# Minibinder against the outer membrane cobalamin receptor: design rounds

The target is the outer membrane cobalamin receptor protein from Gammaproteobacteria, a protein that takes up vitamin B12; the sequence used here may be only one domain of it. The binder is a minibinder of 63 residues. Structures and binding effects described on this page were all computed; none was measured in a laboratory.

Target sequence: MNGVIDTRYGALMPRLAVNLVGPHYFDGDNQLRQGTYATLDSSLGWQATERMNISVYVDNLFDRRYRTYGYMNGSSAVAQVNMGRTVGINTRIDFF

Starting design: SKPMRISINIRIANEPYFEDKDGNPYVYDDDGKKVPYTGKYHLFIRIEVIVDDEKVIIELELN

Co-folded model of the target and the binder:
């Protein structure tokens, strides 16, 4: 489930996104499981000029860690966990 | 002249890691050996330039 709230406040474009994932398994024998988790992504966009857009963002704001995949190797289990919080900047410049 | 778009993304994130059967976090080093996960942050830079329907992408990962 995903929900997004965004708006435009003058040249500013704040955005908030919620992602909710229910429990699931990664293997056919249901031995590798991830329970329910939720993450929050946030950003603030700025239309600095007609041709320049700058945004700052924080994805996975609360640093939620969850398994992204896994497999059984005999009796052993291997699971990978996501990258946590990401902080970044996007800049887009159009030239005509 | 042809339109051009430059897109630049700069971000900081942890590396993904693995969990063993006991829940202990680890990663693989350059030699493929398991080592403990330290929570190190990585800097990523992606530059995309689009001109005349052609795209050039430069990506960098810095430790």

In the starting model, the binder laid its first strand along the target strand that runs from Thr86 to Phe95. Binder residues Met4, Ile6, Ile8, Ile10 and Ile12 made backbone hydrogen bonds with target residues Phe95, Ile93, Thr91, Ile89 and Val87, in that order. The binder's second strand did the same on another target strand, Tyr17 pairing with Val81 and Glu19 with Ala79. Side chains filled in around this frame: Arg5 near Arg92 and Asp94, Asn9 by Tyr57 and Asn90, and Asn14 and Tyr37 at Arg65.

Each round made its mutations on the parent, the best design so far. A set of mutations was carried forward only if its predicted binding beat the parent's.

Round 1. The mutations were methionine in place of Ile6, asparagine in place of Arg11 and tyrosine in place of Glu15. Ile6, on strand 1, packed on the target's Phe95 and paired with Ile93; Arg11, on the same strand, lay on Thr86; Glu15, in the following loop, only grazed Met83. Once these were made, the binder was predicted to grip the target more loosely than the parent did, so the parent was kept. Met6 held its backbone bond but no longer packed on Phe95, and Asn9 and Asn14 lost hydrogen bonds to Asn90 and Arg65. The lost contacts may account for the drop, though the three mutations cannot be separated.

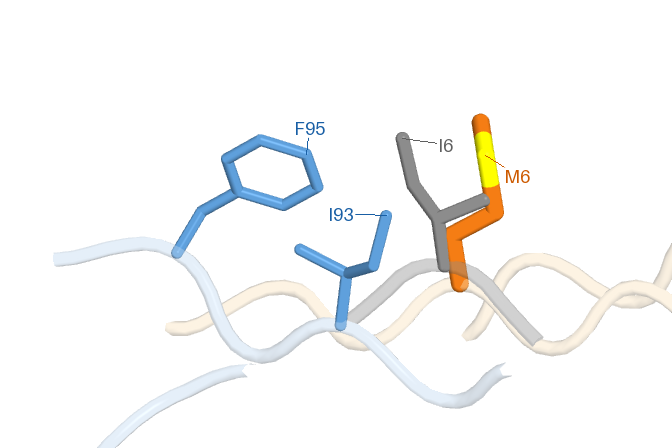
Methionine in place of Ile6, near target residues Ile93 and Phe95; the old side chain is gray, the new one orange and the target blue. Only one of the repeated predictions is pictured each time, with dashes for its possible hydrogen bonds; the discussion ignores those that don't recur across predictions.

Round 2. Tyrosine replaced Arg5, threonine replaced Ser7 and arginine replaced Ala13, all on strand 1. Arg5 lay over the target's Arg92, a like charge, and formed a salt bridge with Asp94. Ser7 made slight contact with Thr91 and Arg92, and Ala13 packed on Thr86. For the target, the predicted effect of the three together was unfavorable, and the parent stood. Tyr5 still packed on Arg92 and Asp94, Thr7 now packed on Arg92, and Arg13 reached both Met83 and Thr86. Contact was not lacking, but the salt bridge was gone, which may have contributed.

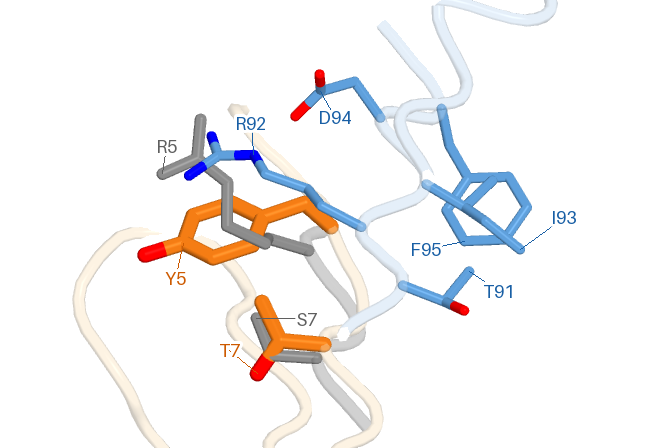
Tyrosine in place of Arg5 and threonine in place of Ser7, near target residues Arg92 and Asp94.

Round 3. Here the mutations were tyrosine in place of Ile8, valine in place of Asn14 and leucine in place of Tyr17. Ile8 paired with the target's Thr91 through its backbone, Asn14 hydrogen-bonded to Arg65 from the loop, and Tyr17 both paired with and packed on Val81 from strand 2. Predicted binding after these mutations was far weaker, and none was kept. The model could not place the binder reliably, so the new contacts cannot be read and no single mutation can be blamed.

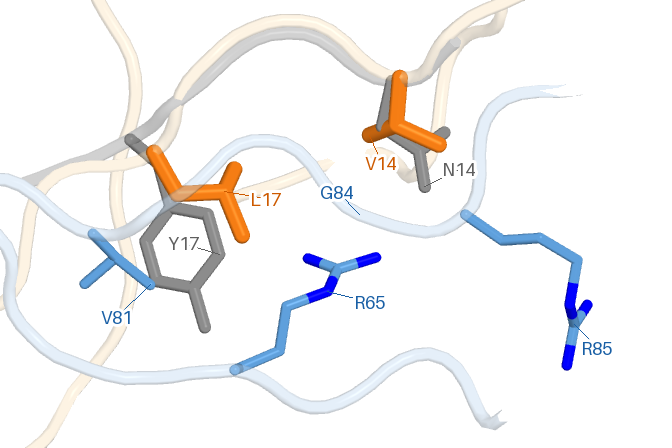
Leucine in place of Tyr17 and valine in place of Asn14, near target residues Arg65, Val81 and Gly84.

Round 4. Three mutations fell on strand 1: leucine in place of Asn9, leucine in place of Arg11 and histidine in place of Ile12. Asn9 hydrogen-bonded to the target's Tyr57 and Asn90, Arg11 packed on Thr86, and Ile12 paired with Val87. Once they were made, the binder was expected to hold the target more loosely than the parent did, and the parent was unchanged. Leu9 packed on Tyr57 and Asn90, Leu11 on Tyr57 and Thr86, and His12 kept the backbone pairing. A likely factor is that leucine cannot replace the polar side chain's hydrogen bonds at position 9.

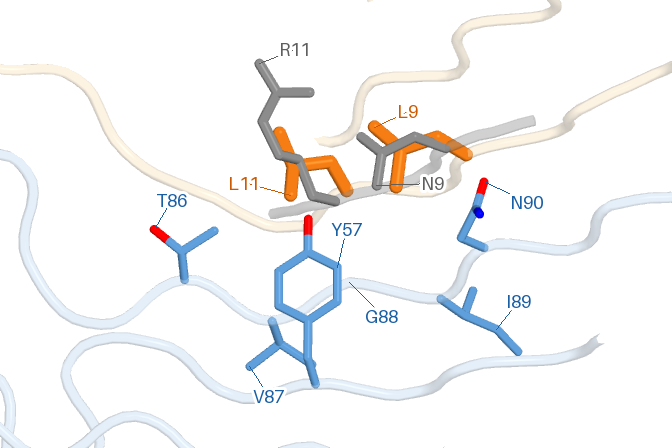
Leucines in place of Asn9 and Arg11, near target residues Tyr57, Thr86 and Asn90.

Round 5. Threonine went in for Ile6 and tyrosine for Ser7, neighbors on strand 1. Ile6 packed on the target's Phe95 and paired with Ile93, while Ser7 was in light contact with Thr91 and Arg92. For the target, the pair was predicted to have no real effect, and the parent was retained. Thr6 kept the backbone bond but gave up the packing on Phe95; Tyr7 packed on Arg92. One contact may have paid for the other.

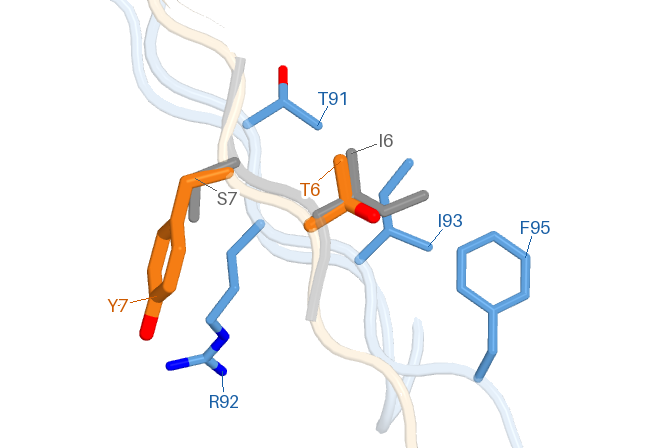
Threonine in place of Ile6 and tyrosine in place of Ser7, near target residues Arg92, Ile93 and Phe95.

Round 6. The mutations were alanine in place of Ser1 and isoleucine in place of Met4. Ser1, at the chain's start, lightly touched the target's Phe96; Met4, on strand 1, paired with Phe95 and packed on its ring. Predicted binding after the two mutations was weaker, and the parent stayed. Both new residues kept the same kinds of contact as the old ones, so the contacts do not explain the loss.

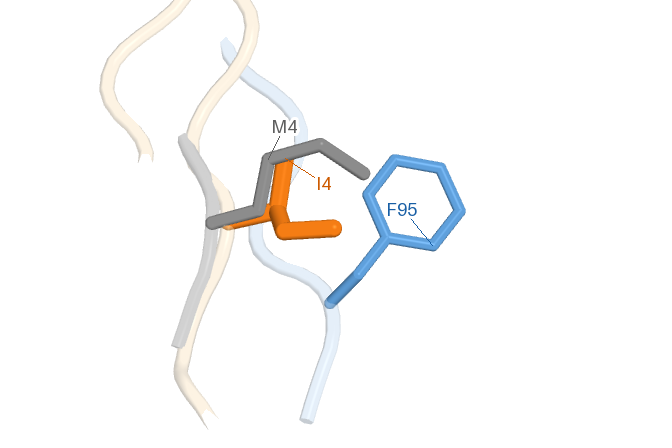
Isoleucine in place of Met4, near target residue Phe95.

Round 7. Glutamine took the place of Arg5, and valine that of Tyr17. Arg5 packed on the target's Arg92 and bridged to Asp94; Tyr17, across on strand 2, paired with and packed on Val81. With both made, the binder was modelled as gripping the target more loosely than the parent did, and neither was adopted. Gln5 still packed on Arg92 but had no charge to offer Asp94, and Val17 kept only the backbone bond. Either loss could have contributed.

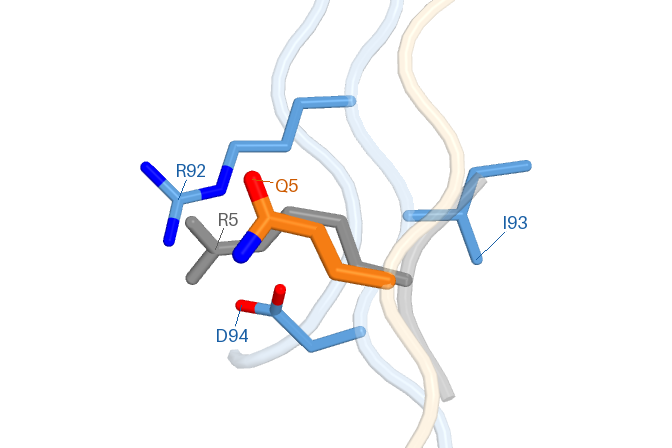
Glutamine in place of Arg5, near target residues Arg92 and Asp94.

Round 8. Aspartate replaced Ser7 and leucine replaced Lys34. Ser7 brushed the target's Thr91 and Arg92; Lys34, on strand 4, had no steady contact with the target. For the target, the predicted effect was neutral, and the parent was left alone. Asp7 packed on Arg92 and formed a salt bridge with it, while Leu34 still touched nothing. The opposite charges met as expected, but no net gain was predicted.

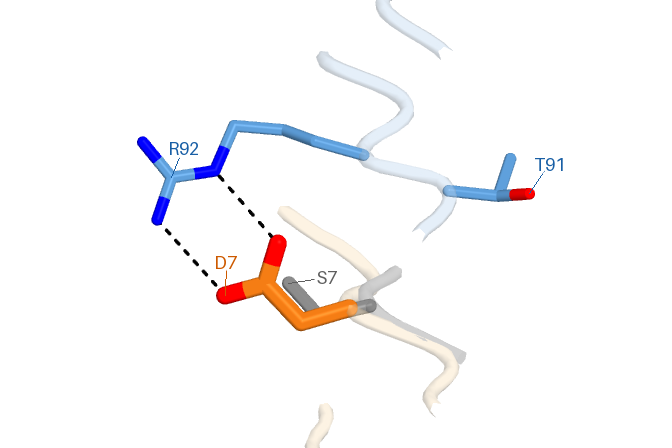
Aspartate in place of Ser7, near target residues Thr91 and Arg92.

Round 9. Methionine was put in place of Ile8 and aspartate in place of Glu19. Ile8 paired with the target's Thr91; Glu19, on strand 2, bridged to Arg67, paired with Ala79 and packed on Val81. Predicted binding after these mutations was about the same, and the parent carried on. Met8 kept its pairing, and Asp19 kept the salt bridge and backbone bond but not the packing. Elsewhere, Ala13 and Phe44 came onto Met83, while Asn14 lost its bond to Arg65 and Pro16 its packing on Gln80. The retained charge and the mixed gains and losses are in keeping with little change.

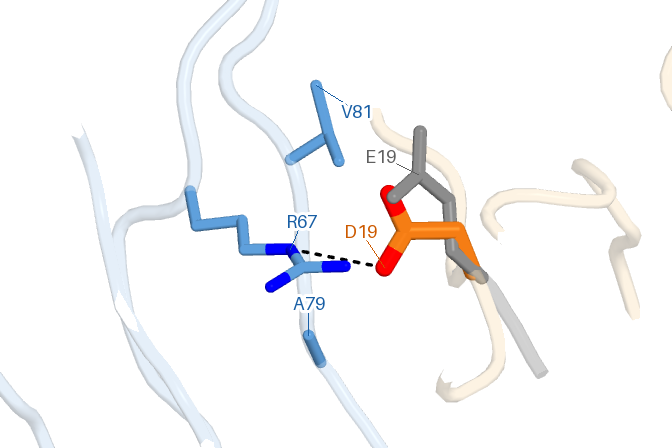
Aspartate in place of Glu19, near target residues Arg67, Ala79 and Val81.

Round 10. The mutations were phenylalanine in place of Ile8 and alanine in place of Tyr26. Ile8 held the target's Thr91 by its backbone, and Tyr26, on strand 3, made slight contact with Val78. Once both were made, the binder was predicted to grip the target far more loosely than the parent did, and the parent remained. Yet Phe8 kept its pairing and packed on Thr91, Phe18 gained Val78, and the backbones of Asp20 and Lys21 gained hydrogen bonds to Arg67. Asn14 lost its bond to Arg65, but the contacts as a whole do not explain so large a fall.

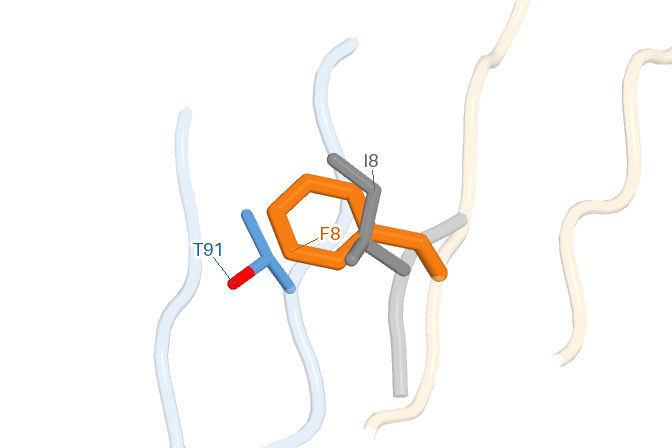
Phenylalanine in place of Ile8, near target residue Thr91.

Round 11. Two loop residues changed: proline in place of Lys2 and alanine in place of Pro16. Lys2 just reached the target's Phe95, and Pro16 packed on Gln80 and Met83. For the target, the pair was predicted to be favorable, and both mutations entered the parent. Pro2 packed on Asp94 and Phe96, and Pro3 joined it on Phe96. Ala16 made only light contact, but Ala13 gained packing on Met83 and Asn14 a hydrogen bond to Asp63. The nonpolar contact with Phe96 is a plausible source of the gain, though the two mutations were not tested apart.

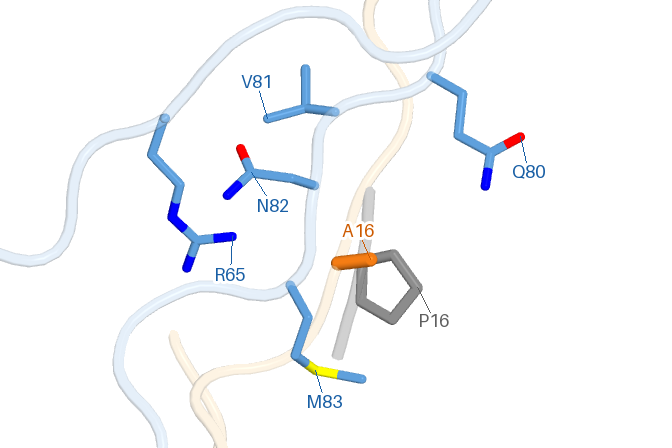
Alanine in place of Pro16, near target residues Gln80, Val81 and Met83.

Round 12. On the new parent, tryptophan was put in place of Tyr17 and valine in place of Tyr41. Tyr17 paired with the target's Val81 and packed on it and Arg65; Tyr41, in a loop, grazed Arg85. Predicted binding after these mutations was weaker, so the round 11 parent stood. Trp17 kept those contacts and spread onto Asn82 and Met83, and Asn14 bonded to the backbone of Met83. In exchange, Asn9 lost its bond to the backbone of Ile89, Asn14 its bond to Asp63 and Ala13 its packing on Met83. The larger ring may have disturbed its surroundings.

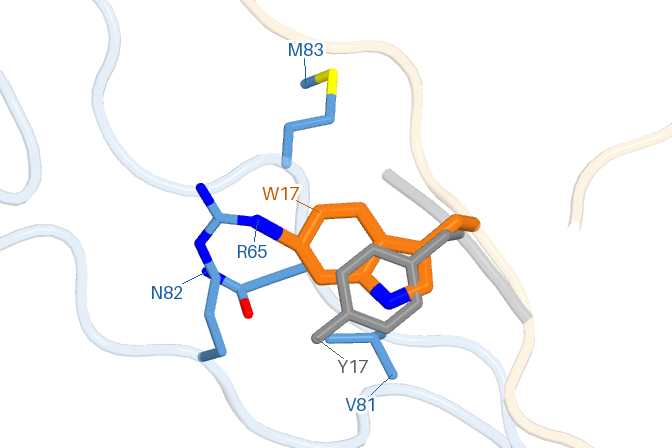
Tryptophan in place of Tyr17, near target residues Arg65, Val81, Asn82 and Met83.

Round 13. The mutations were tryptophan in place of Arg5, valine in place of Glu19 and alanine in place of Tyr37. Arg5 bridged to the target's Asp94 and packed on Arg92, Glu19 bridged to Arg67 and paired with Ala79, and Tyr37 hydrogen-bonded to Arg65 from a loop. With all three, the binder was predicted to grip the target about as tightly as the parent did, which was not enough to replace it. Trp5 packed on Arg92 and Asp94, Val19 kept its pairing, and Ala37 touched nothing. Broad aromatic packing at position 5 may have offset the lost polar contacts.

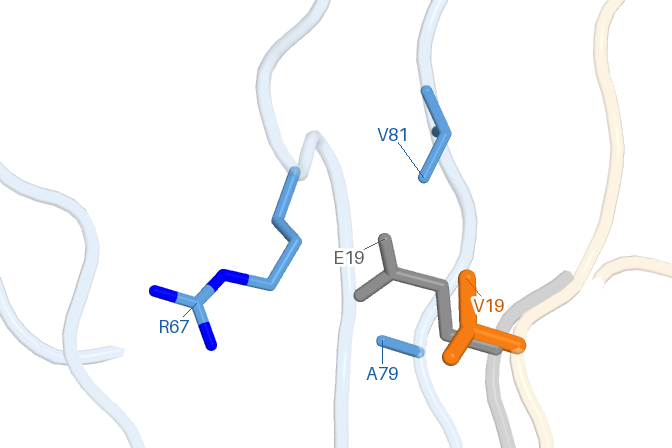
Valine in place of Glu19, near target residues Arg67, Ala79 and Val81.

Round 14. Valine replaced Phe18 and threonine replaced Tyr26. Phe18, on strand 2, packed on the target's Gln80, and Tyr26 lightly touched Val78. For the target, no effect was predicted, and the parent did not change. Val18 made only light contact with Val78, Ala79 and Gln80, Thr26 made none that lasted, and Lys21 lost its backbone bond with Ala77. The contacts lost seem to have counted for little.

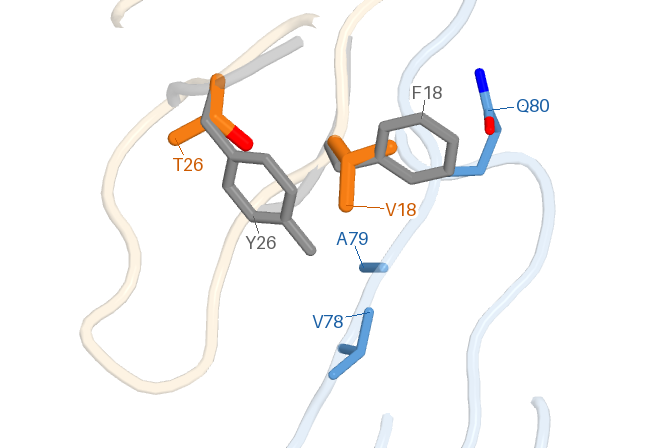
Valine in place of Phe18 and threonine in place of Tyr26, near target residues Val78, Ala79 and Gln80.

Round 15. Isoleucine went in for Ser7, tyrosine for Arg11 and lysine for Glu61. Ser7 made slight contact with the target's Thr91 and Arg92, Arg11 packed on Thr86, and Glu61, on strand 6, had no steady contact. Predicted binding after the three mutations was stronger, and all became part of the parent. Ile7 packed on Arg92, Tyr11 on Thr86, and Asn9 on Tyr57, even though Asn9 lost its bonds to Ile89 and Asn90 and Asn14 its bond to Asp63. The added packing may have outweighed those losses; the share of each mutation is unknown.

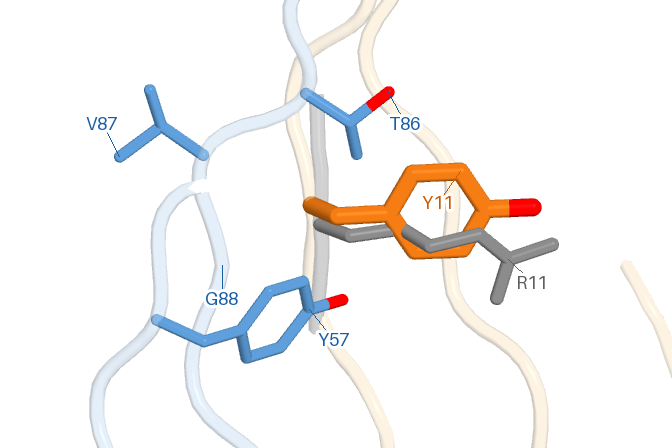
Tyrosine in place of Arg11, near target residues Tyr57, Thr86 and Val87.

Round 16. Glutamine took the place of Pro2 and alanine that of Tyr11, both positions changed in earlier rounds. Pro2 packed on the target's Asp94 and Phe96, and Tyr11 on Thr86. Once these were made, the binder was expected to grip the target more loosely than the parent did, and the parent kept both old residues. Gln2 and Ala11 made only light contact. Asn14 gained a bond to Asp63, packing on Gly84 and a backbone bond with Arg85, which evidently did not compensate. Lost packing at one or both mutated sites is the likely reason.

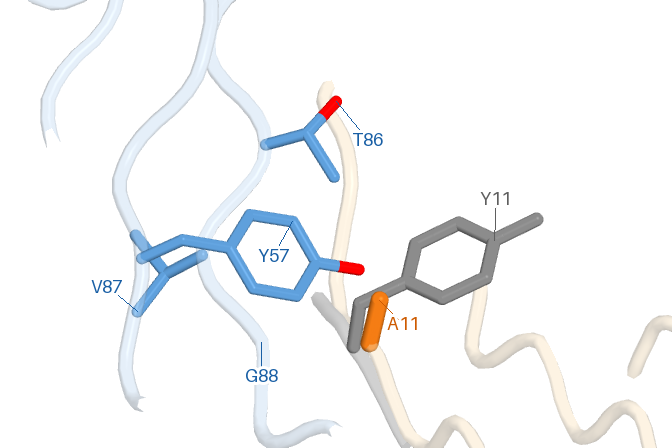
Alanine in place of Tyr11, near target residues Tyr57, Thr86, Val87 and Gly88.

Round 17. Valine was placed at two sites, in place of Ala16 and of Glu19. Ala16 packed on the target's Met83; Glu19 bridged to Arg67, paired with Ala79 and packed on Val81. For the target, the two together were predicted to be neutral, and the parent held. Val16 packed on Gln80 and Met83, and Val19 kept its backbone bond without the salt bridge. Asn14 and Glu15 lost hydrogen bonds in the loop. The extra packing by Val16 may have balanced these losses.

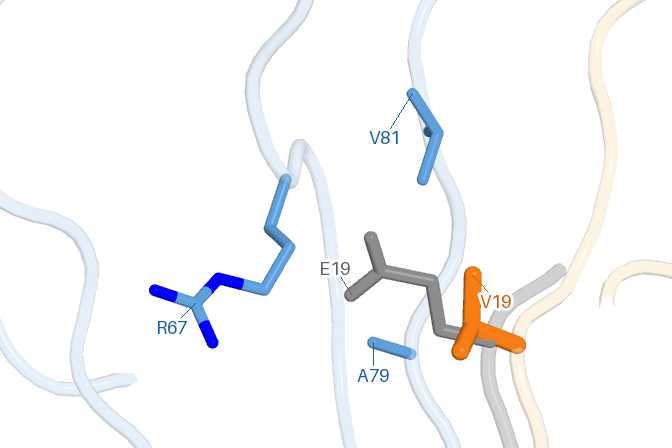
Valine in place of Glu19, near target residues Arg67, Ala79 and Val81.

Round 18. The mutations were histidine in place of Pro2, isoleucine in place of Met4 and alanine in place of Tyr17. Pro2 packed on the target's Asp94 and Phe96, Met4 paired with and packed on Phe95, and Tyr17 paired with Val81 and packed on it and Arg65. Predicted binding after these mutations was weaker, and the parent was kept. His2 made only light contact, Ile4 matched Met4's contacts, and Ala17 kept its pairing alone. The loop also lost the backbone bonds of Asn14 to Gly84 and Glu15 to Arg65. Less packing at positions 2 and 17 probably contributed.

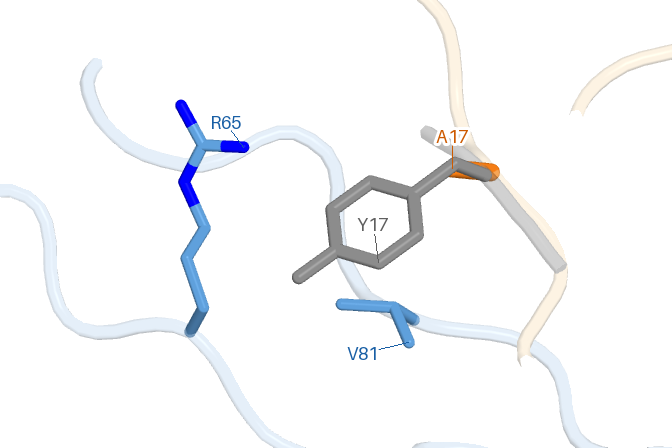
Alanine in place of Tyr17, near target residues Arg65 and Val81.

Round 19. Lysine replaced both Asn14 and Pro25. Asn14 hydrogen-bonded to and packed on the target's Arg65 and paired with Gly84; Pro25, on strand 3, had no steady contact. With both lysines, the binder was predicted to grip the target more tightly than the parent did, and they were carried forward. Lys14 kept the pairing with Gly84 but left Arg65, Ala16 moved its packing from Met83 to Asn82, and Glu19 lost its packing on Val81. The contacts do not explain the gain, especially as lysine and Arg65 carry like charges.

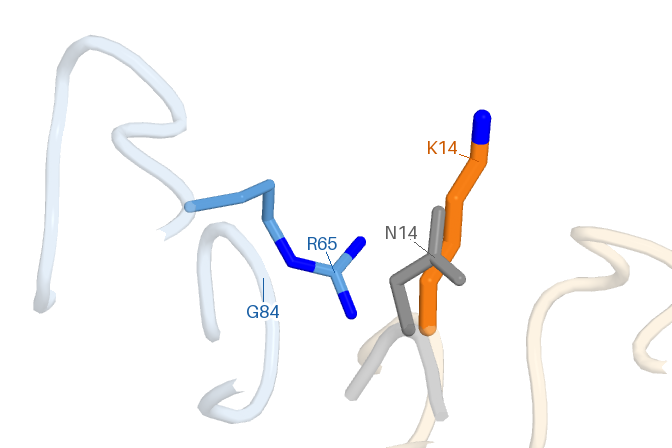
Lysine in place of Asn14, near target residues Arg65 and Gly84.

The best design overall was the one from round 19, predicted to bind far more strongly than the starting design. It carries Pro2, Ile7, Tyr11, Lys14, Ala16, Lys25 and Lys61.

Best design: SPPMRIIINIYIAKEAYFEDKDGNKYVYDDDGKKVPYTGKYHLFIRIEVIVDDEKVIIELKLN

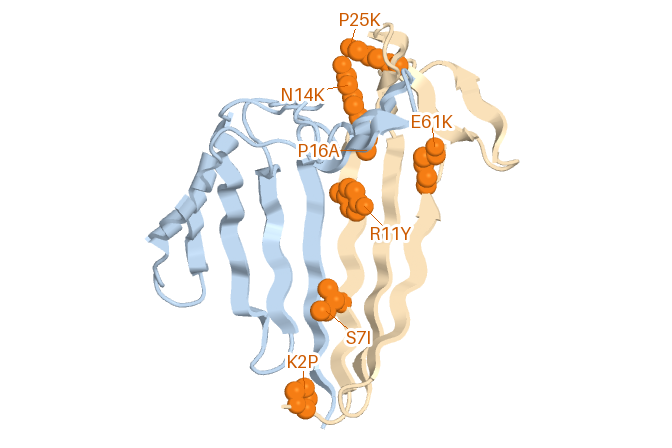
The whole complex, with the target in pale blue, the binder in pale orange and the side chains that differ from the starting design as orange spheres.

What this target wants from a binder, as far as the predictions go, is first a strand that pairs along Val87 to Phe95, with a second strand at Val81 and Ala79. Pairing alone is not enough, since many weaker variants kept it.

On strand 1, the predictions favor a nonpolar side chain at position 7, over Arg92, and tyrosine at position 11, over Thr86, though both arrived together. Position 8 suits isoleucine or methionine; both rounds that put an aromatic ring there fell far behind, albeit with other mutations. Met4 is best left alone, as isoleucine was in a weaker set both times. At position 5, arginine is the safe choice: glutamine and tyrosine came with losses, while tryptophan held level.

Near the chain's start, proline at position 2 is favored for its packing by Phe96; the sets that replaced it with glutamine or histidine were weaker. On strand 2, keep Tyr17, because leucine, valine, tryptophan and alanine all appeared in weaker sets. Position 19 is more forgiving: aspartate and valine both held level, so its salt bridge with Arg67 seems dispensable.

In the loop, alanine at position 16 and lysine at position 14 came with gains, but neither was tested alone. The things to avoid are trading away packing at positions 2, 11 and 17, crowding position 8 with a ring, and assuming that an added contact or salt bridge will improve predicted binding.